The target is a phage head-tail adapter protein from Pseudomonadaceae.

Target sequence: MNKTILRTLADGIADYHSATGAVLASGVEVIMERDIERFDAGGGMLDRAVTITVRKSLLQPFDRQGAFAMDGKTWHIDGIERDDGHMITLYVVP

Starting minibinder: SRELRRAYLLGIFGIYYRYYLILAREVRERKANGIDDEETRQLDRERREAKFELARILVQIEDL

Here is the predicted structure of the unmutated complex.
Amino acid sequence: MNKTILRTLADGIADYHSATGAVLASGVEVIMERDIERFDAGGGMLDRAVTITVRKSLLQPFDRQGAFAMDGKTWHIDGIERDDGHMITLYVVP
Amino acid sequence: SRELRRAYLLGIFGIYYRYYLILAREVRERKANGIDDEETRQLDRERREAKFELARILVQIEDL
Repeated sequence: MNKTILRTLADGIADYHSATGAVLASGVEVIMERDIERFDAGGGMLDRAVTITVRKSLLQPFDRQGAFAMDGKTWHIDGIERDDGHMITLYVVP
Repeated sequence: SRELRRAYLLGIFGIYYRYYLILAREVRERKANGIDDEETRQLDRERREAKFELARILVQIEDL
């Protein structure tokens, strides 16, 4: 499992849930970034967002309405910032 | 060779990790001093990109 290789860079360990609450992956090492600028289609800044970056292969099946549970808090997926086929970065909201 | 590729990736990781740490320290120090101007935000974007690339290097090492 590639879960452990991100340990040097990881900000936390999360469980990945489907929209219905089923645990799809546990012990997933994630990179979390706060204060990320998010812009609308017209280039205006919408807000400051939180992102989670994780190895894409760990999120199979991918559920756009899924969530990450970490440190007693749940972070719901609210879009994809970047997906290069190997790493995926997701906007998340509480 | 897999071993040569691994050694190469570890070397590059070390160089970029030092760069990342310099950026992270600079951003942290600026924010601690109450500085959150455009230059600080640009450094923080560079820090985030560096962290992402370091993660990609680690994944490449694992996939060898």

Every structure here is computed, and every statement about binding rests on a prediction rather than a measurement.

## Round 1

Q: What does R48N + E49M + E62F, in helix 2, do to the starting binder?

A: Predicted affinity is far lower. R48 lay against target E33 and I36, while E49 and E62 formed salt bridges with target R82 and R55. The variant cannot be placed reliably, so its contacts are unknown and no single substitution can be blamed.

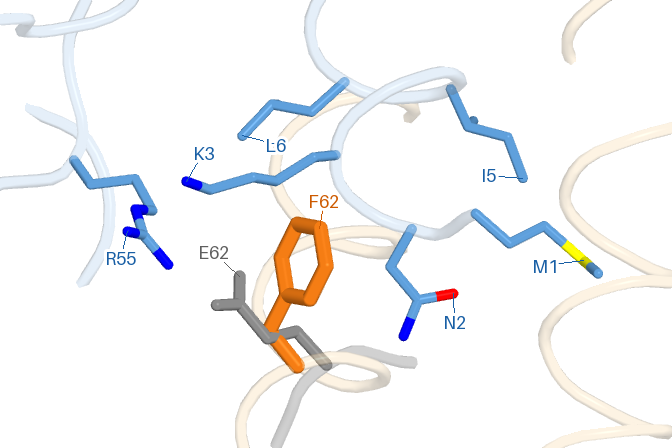
E62F is shown near target I5, L6 and R55, with the old side chain gray, the new one orange and target residues blue. In every panel, a dashed line is a polar contact in that particular model; only those that persist from model to model count as bonds in the text.

## Round 2

Q: With the start still the current lead, how does F52E fare?

A: The predicted effect is negative. Phenylalanine rests on target T53, R82 and M87. Glutamate pairs with R82, which loses its bridge to binder E49, and sits near the like-charged target E81. Lost packing and repulsion probably outweigh the new pairing.

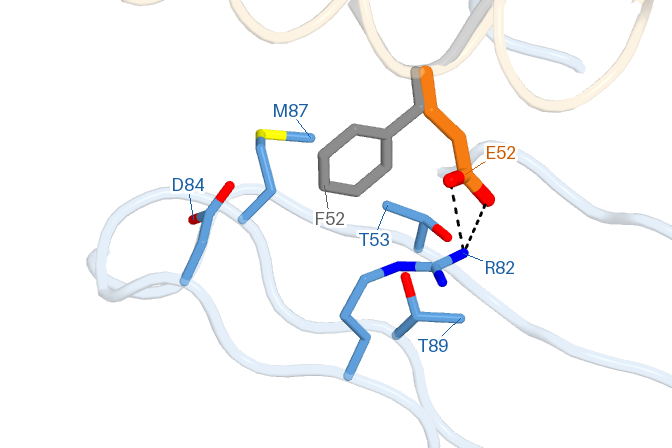
F52E is shown with target T53, R82 and M87.

## Round 3

Q: What about L54E, further along helix 2?

A: This is expected to be a weaker binder. Both side chains touch target L9, but binder K51 loses its packing and backbone hydrogen bond there. A charge beside this nonpolar residue may unsettle its neighbours.

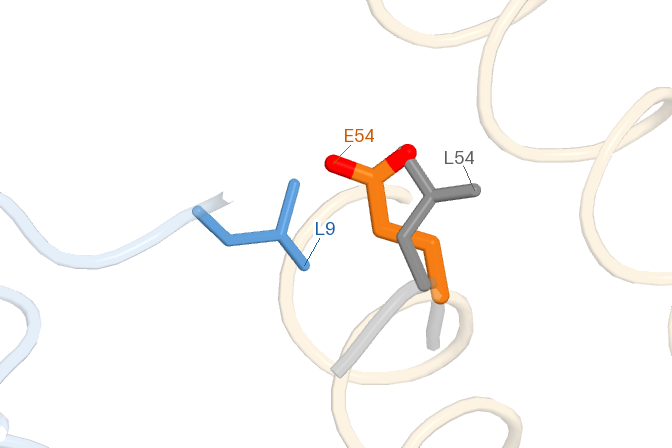
L54E is shown beside target L9.

## Round 4

Q: What happens when A55Y enlarges a small side chain?

A: Predicted affinity is lower. Alanine only grazes target L6, L9, I31 and M87. Tyrosine presses against I31 and M87 and hydrogen-bonds to the target E29 backbone, but binder E62 leaves target I5. The bulk may shift how the helix sits.

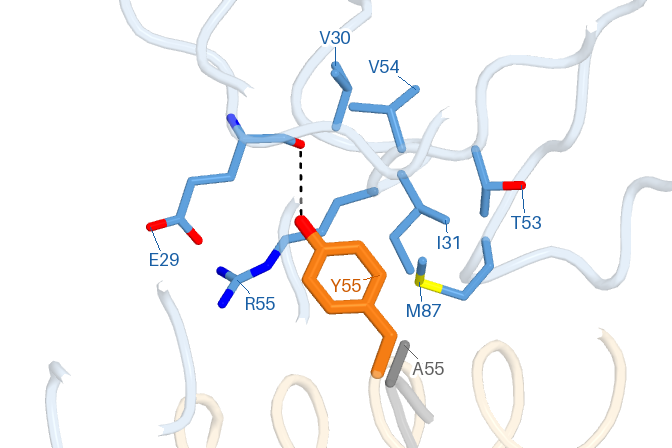
A55Y is shown with target E29, I31 and M87.

## Round 5

Q: How does K51R, one positive residue for another, compare?

A: Predicted affinity is essentially unchanged, and the current lead stays. Arginine keeps the links to target D11, I31 and the L9 backbone. It gives up packing against L9 but reaches target E33 and the M32 backbone, apparently an even trade.

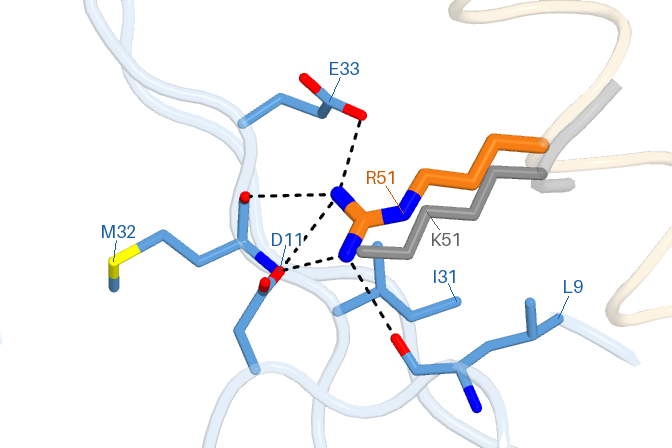
K51R is shown with target L9, D11, M32 and E33.

## Round 6

Q: What follows from the charge reversal E53R in helix 2?

A: The predicted effect is positive, and this becomes the current lead. Neither residue holds a lasting target contact, but binder R56 now lies against target H86 and hydrogen-bonds to it. The benefit is presumably indirect.

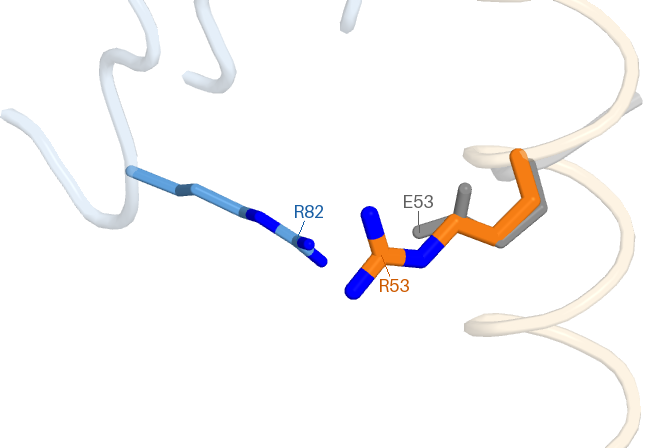
E53R is shown with target R82.

## Round 7

Q: With R53 in place, what does F52Q do?

A: It gives lower predicted affinity. The ring covered target T53, R82, D84 and M87, whereas glutamine hydrogen-bonds to T53 and R82. Binder R56 also loses its hydrogen bond to target H86. Polar bonds seem a poor replacement for nonpolar surface here.

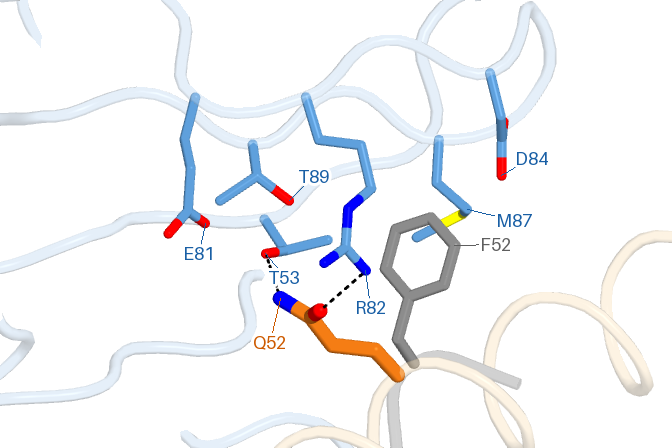
F52Q is shown with target T53, R82, D84 and M87.

## Round 8

Q: And K51N, a shorter, neutral side chain?

A: A much weaker binder is expected. Asparagine still meets target I31, but the bridge to target D11 and the contacts with target L9 vanish. Since arginine is tolerated, reach and positive charge probably matter.

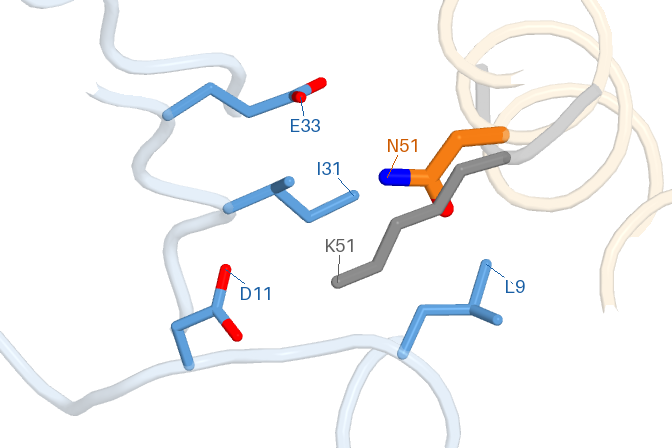
K51N is shown with target L9, D11 and I31.

## Round 9

Q: How does A55L affect the current lead?

A: The predicted effect is negative. Leucine meets target L9, I31 and M87 more fully than alanine does, yet binder K51 loses its D11 bridge and L9 packing, and binder F52 leaves target T53. As with tyrosine, extra volume seems to displace other contacts.

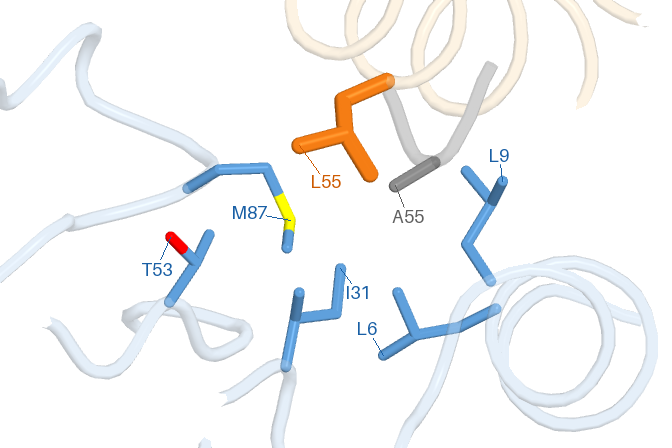
A55L is shown among target L9, I31 and M87.

## Round 10

Q: What does a positive charge do in F52K?

A: Predicted affinity is far lower. Lysine abandons the ring's partners and lies against target I31, and binder R56 loses its hydrogen bond to target H86. A cation plausibly fits poorly beside target R82 and the nonpolar M87.

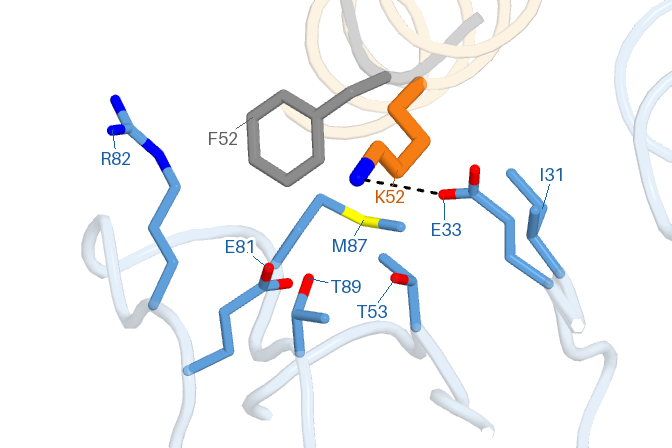
F52K is shown with target I31, T53, R82 and M87.

## Round 11

Q: What is the effect of R47K in helix 2?

A: The variant is expected to be a weaker binder. Arginine forms a salt bridge with target E33, which lysine scarcely reaches. Arginine's length and broad charged tip probably count, beyond the charge itself.

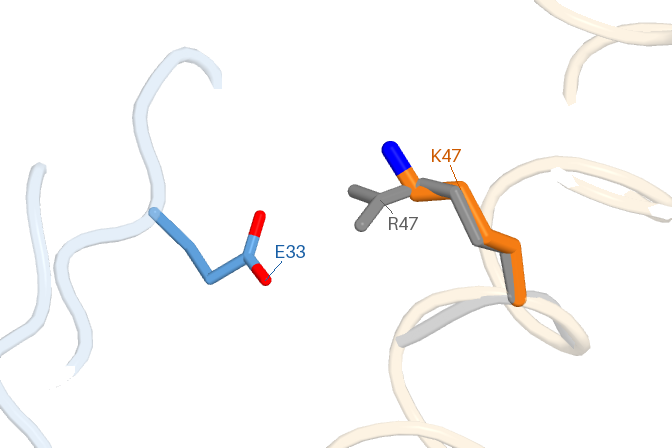
R47K is shown beside target E33.

## Round 12

Q: How does R53F + L58M + D63L fare?

A: Its predicted effect is negative. Position 53 still lacks a stable partner. Methionine keeps leucine's contact with target I5 but not L9, and L63 cannot form aspartate's bridge to target R55. Binder R56 also loses its hydrogen bond to target H86. Any of these changes could contribute.

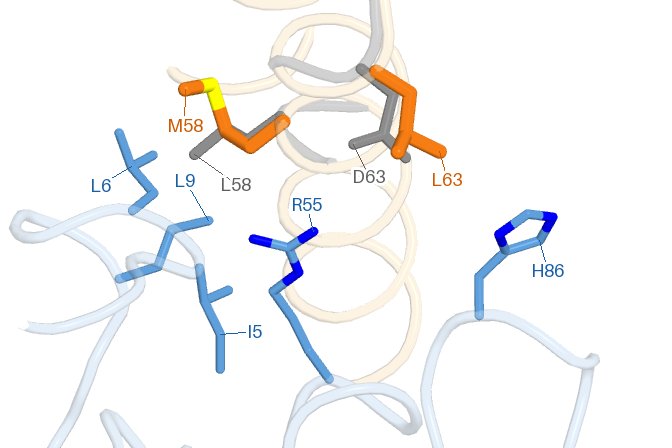
L58M and D63L are shown with target I5, L9, R55 and H86.

## Round 13

Q: What comes of R56H + L58I + E62I?

A: Lower affinity is predicted. Histidine replaces the salt bridge to target D84 with a hydrogen bond, I58 adds contact with target L6, and I62 gives up target I5 and the bridge to target R55. That last loss is a plausible cause, but it is not isolated.

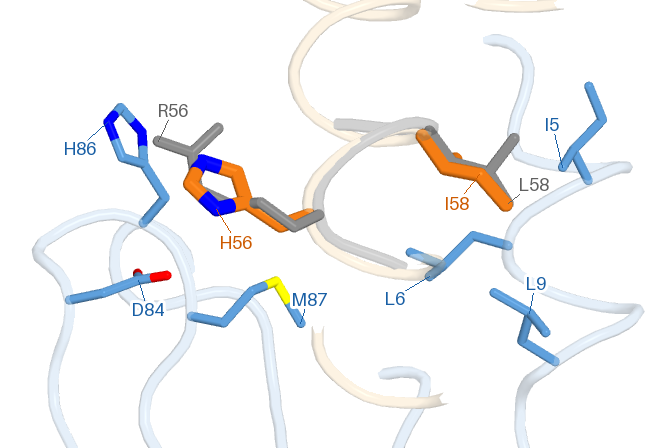
R56H and L58I are shown with target I5, L6, L9, D84 and H86.

## Round 14

Q: What about E49K + K51N + F52Y?

A: The predicted effect is strongly negative. K49 loses the bridge to target R82, and N51 loses target D11 and only brushes L9 and I31. Tyrosine retains most of the ring's packing and hydrogen-bonds to target D84. K51N is very costly alone, so it may explain much of this.

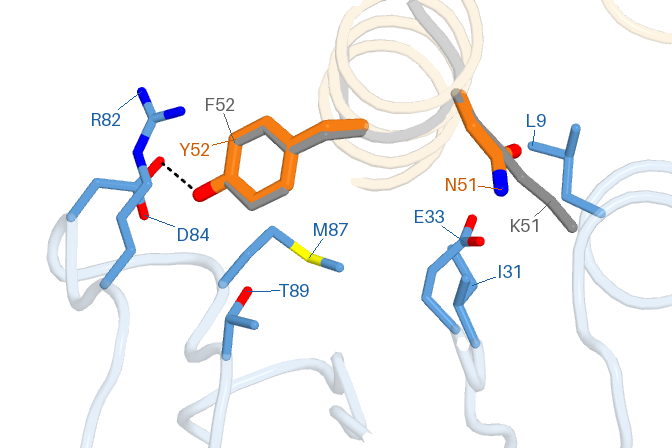
F52Y and K51N are shown with target L9, I31, R82 and D84.

## Round 15

Q: How does R45K + L54R + R56I compare?

A: It is expected to be a far weaker binder. In the current lead, R45 pairs with target E37, L54 touches target L9, and R56 engages target D84, H86 and M87. No trustworthy arrangement emerges for the variant, so contacts cannot settle the cause.

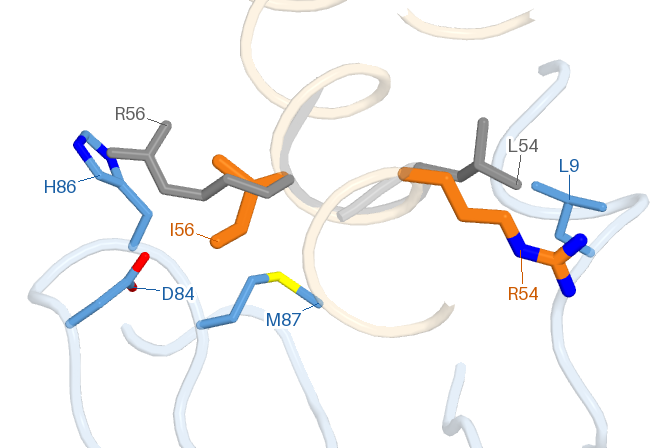
R56I and L54R are shown with target L9, D84, H86 and M87.

## Round 16

Q: What does R56S do on its own?

A: Predicted affinity is higher, and S56 joins R53 in the current lead. Serine trades arginine's salt bridge and packing for a hydrogen bond to target D84. Meanwhile binder A55 settles against target M87, and binder V59 and Q60 against target H86. The smaller residue may let the helix approach more closely.

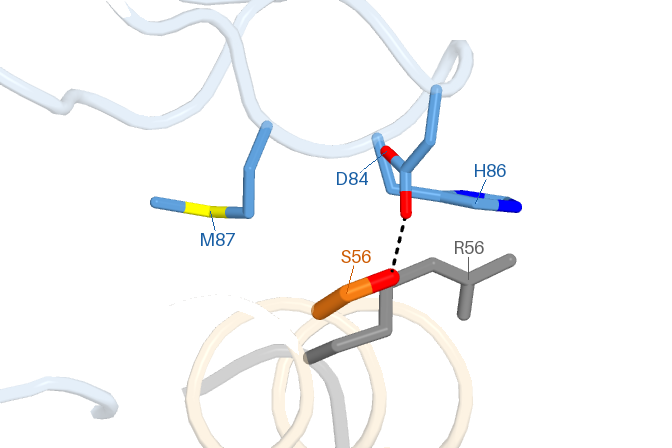
R56S is shown with target D84, H86 and M87.

## Round 17

Q: What happens with Y19E + F52L + L54A, spanning helices 1 and 2?

A: The predicted effect is positive, and all three are kept. Position 19 has no lasting target contact before or after. L52 keeps target T53 and exchanges R82, D84 and M87 for I31. A54 only skims target L9, while binder Y17 now meets target T8 and L9, and binder Y20 meets L9. Trimming position 54 may make room for helix 1, though no substitution can be credited separately.

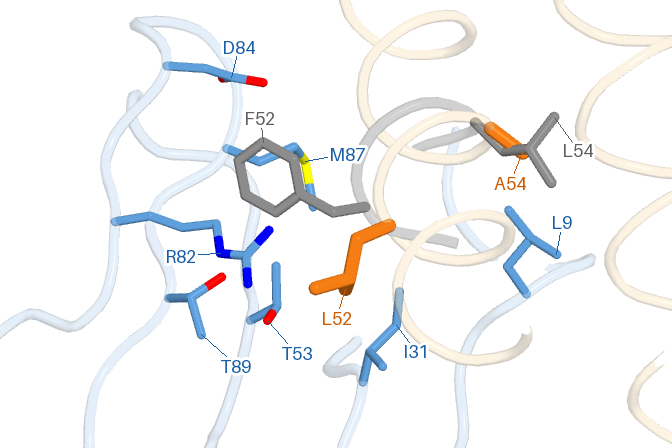
F52L and L54A are shown with target L9, I31, T53 and M87.

## What this target wants

The best design carries Y19E + F52L + E53R + L54A + R56S, and its predicted affinity is far higher than that of the start.

Final sequence: SRELRRAYLLGIFGIYYREYLILAREVRERKANGIDDEETRQLDRERREAKLRAASILVQIEDL

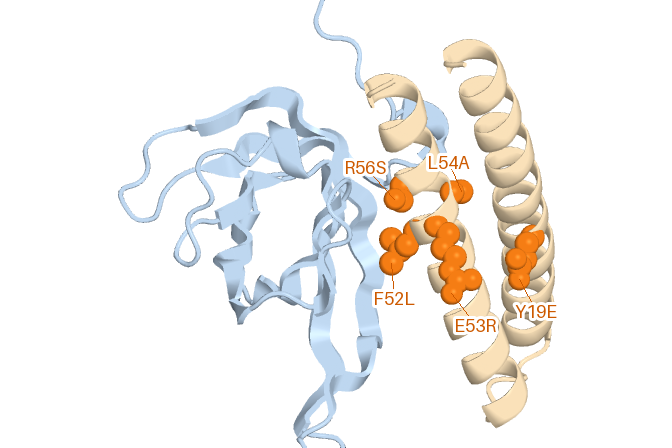
The whole final complex is shown with the target pale blue, the binder pale orange and side chains that differ from the start as orange spheres.

The predictions favor a helix with a nonpolar residue at binder position 52, against target T53. Phenylalanine serves, as does leucine alongside its accompanying substitutions, whereas glutamate, glutamine and lysine are disfavored. They also favor a long cation at 51 to reach target D11 and the L9 backbone, and arginine over lysine at 47 for target E33.

Small residues are preferred nearby: alanine over leucine or tyrosine at 55, and serine over arginine at 56. Arginine is favored over glutamate at 53, apparently indirectly. Charge at 54 looks best avoided, since the neighbouring target L9 is nonpolar and, in the best design, meets the tyrosines of helix 1.

Around this centre, the best model keeps binder L58 against target I5, along with salt bridges from binder R45 to target E37, binder E49 to target R82, and binder E62 and D63 to target R55. Variants altering these positions all have lower predicted affinity, but each carries several substitutions, so their individual worth remains uncertain.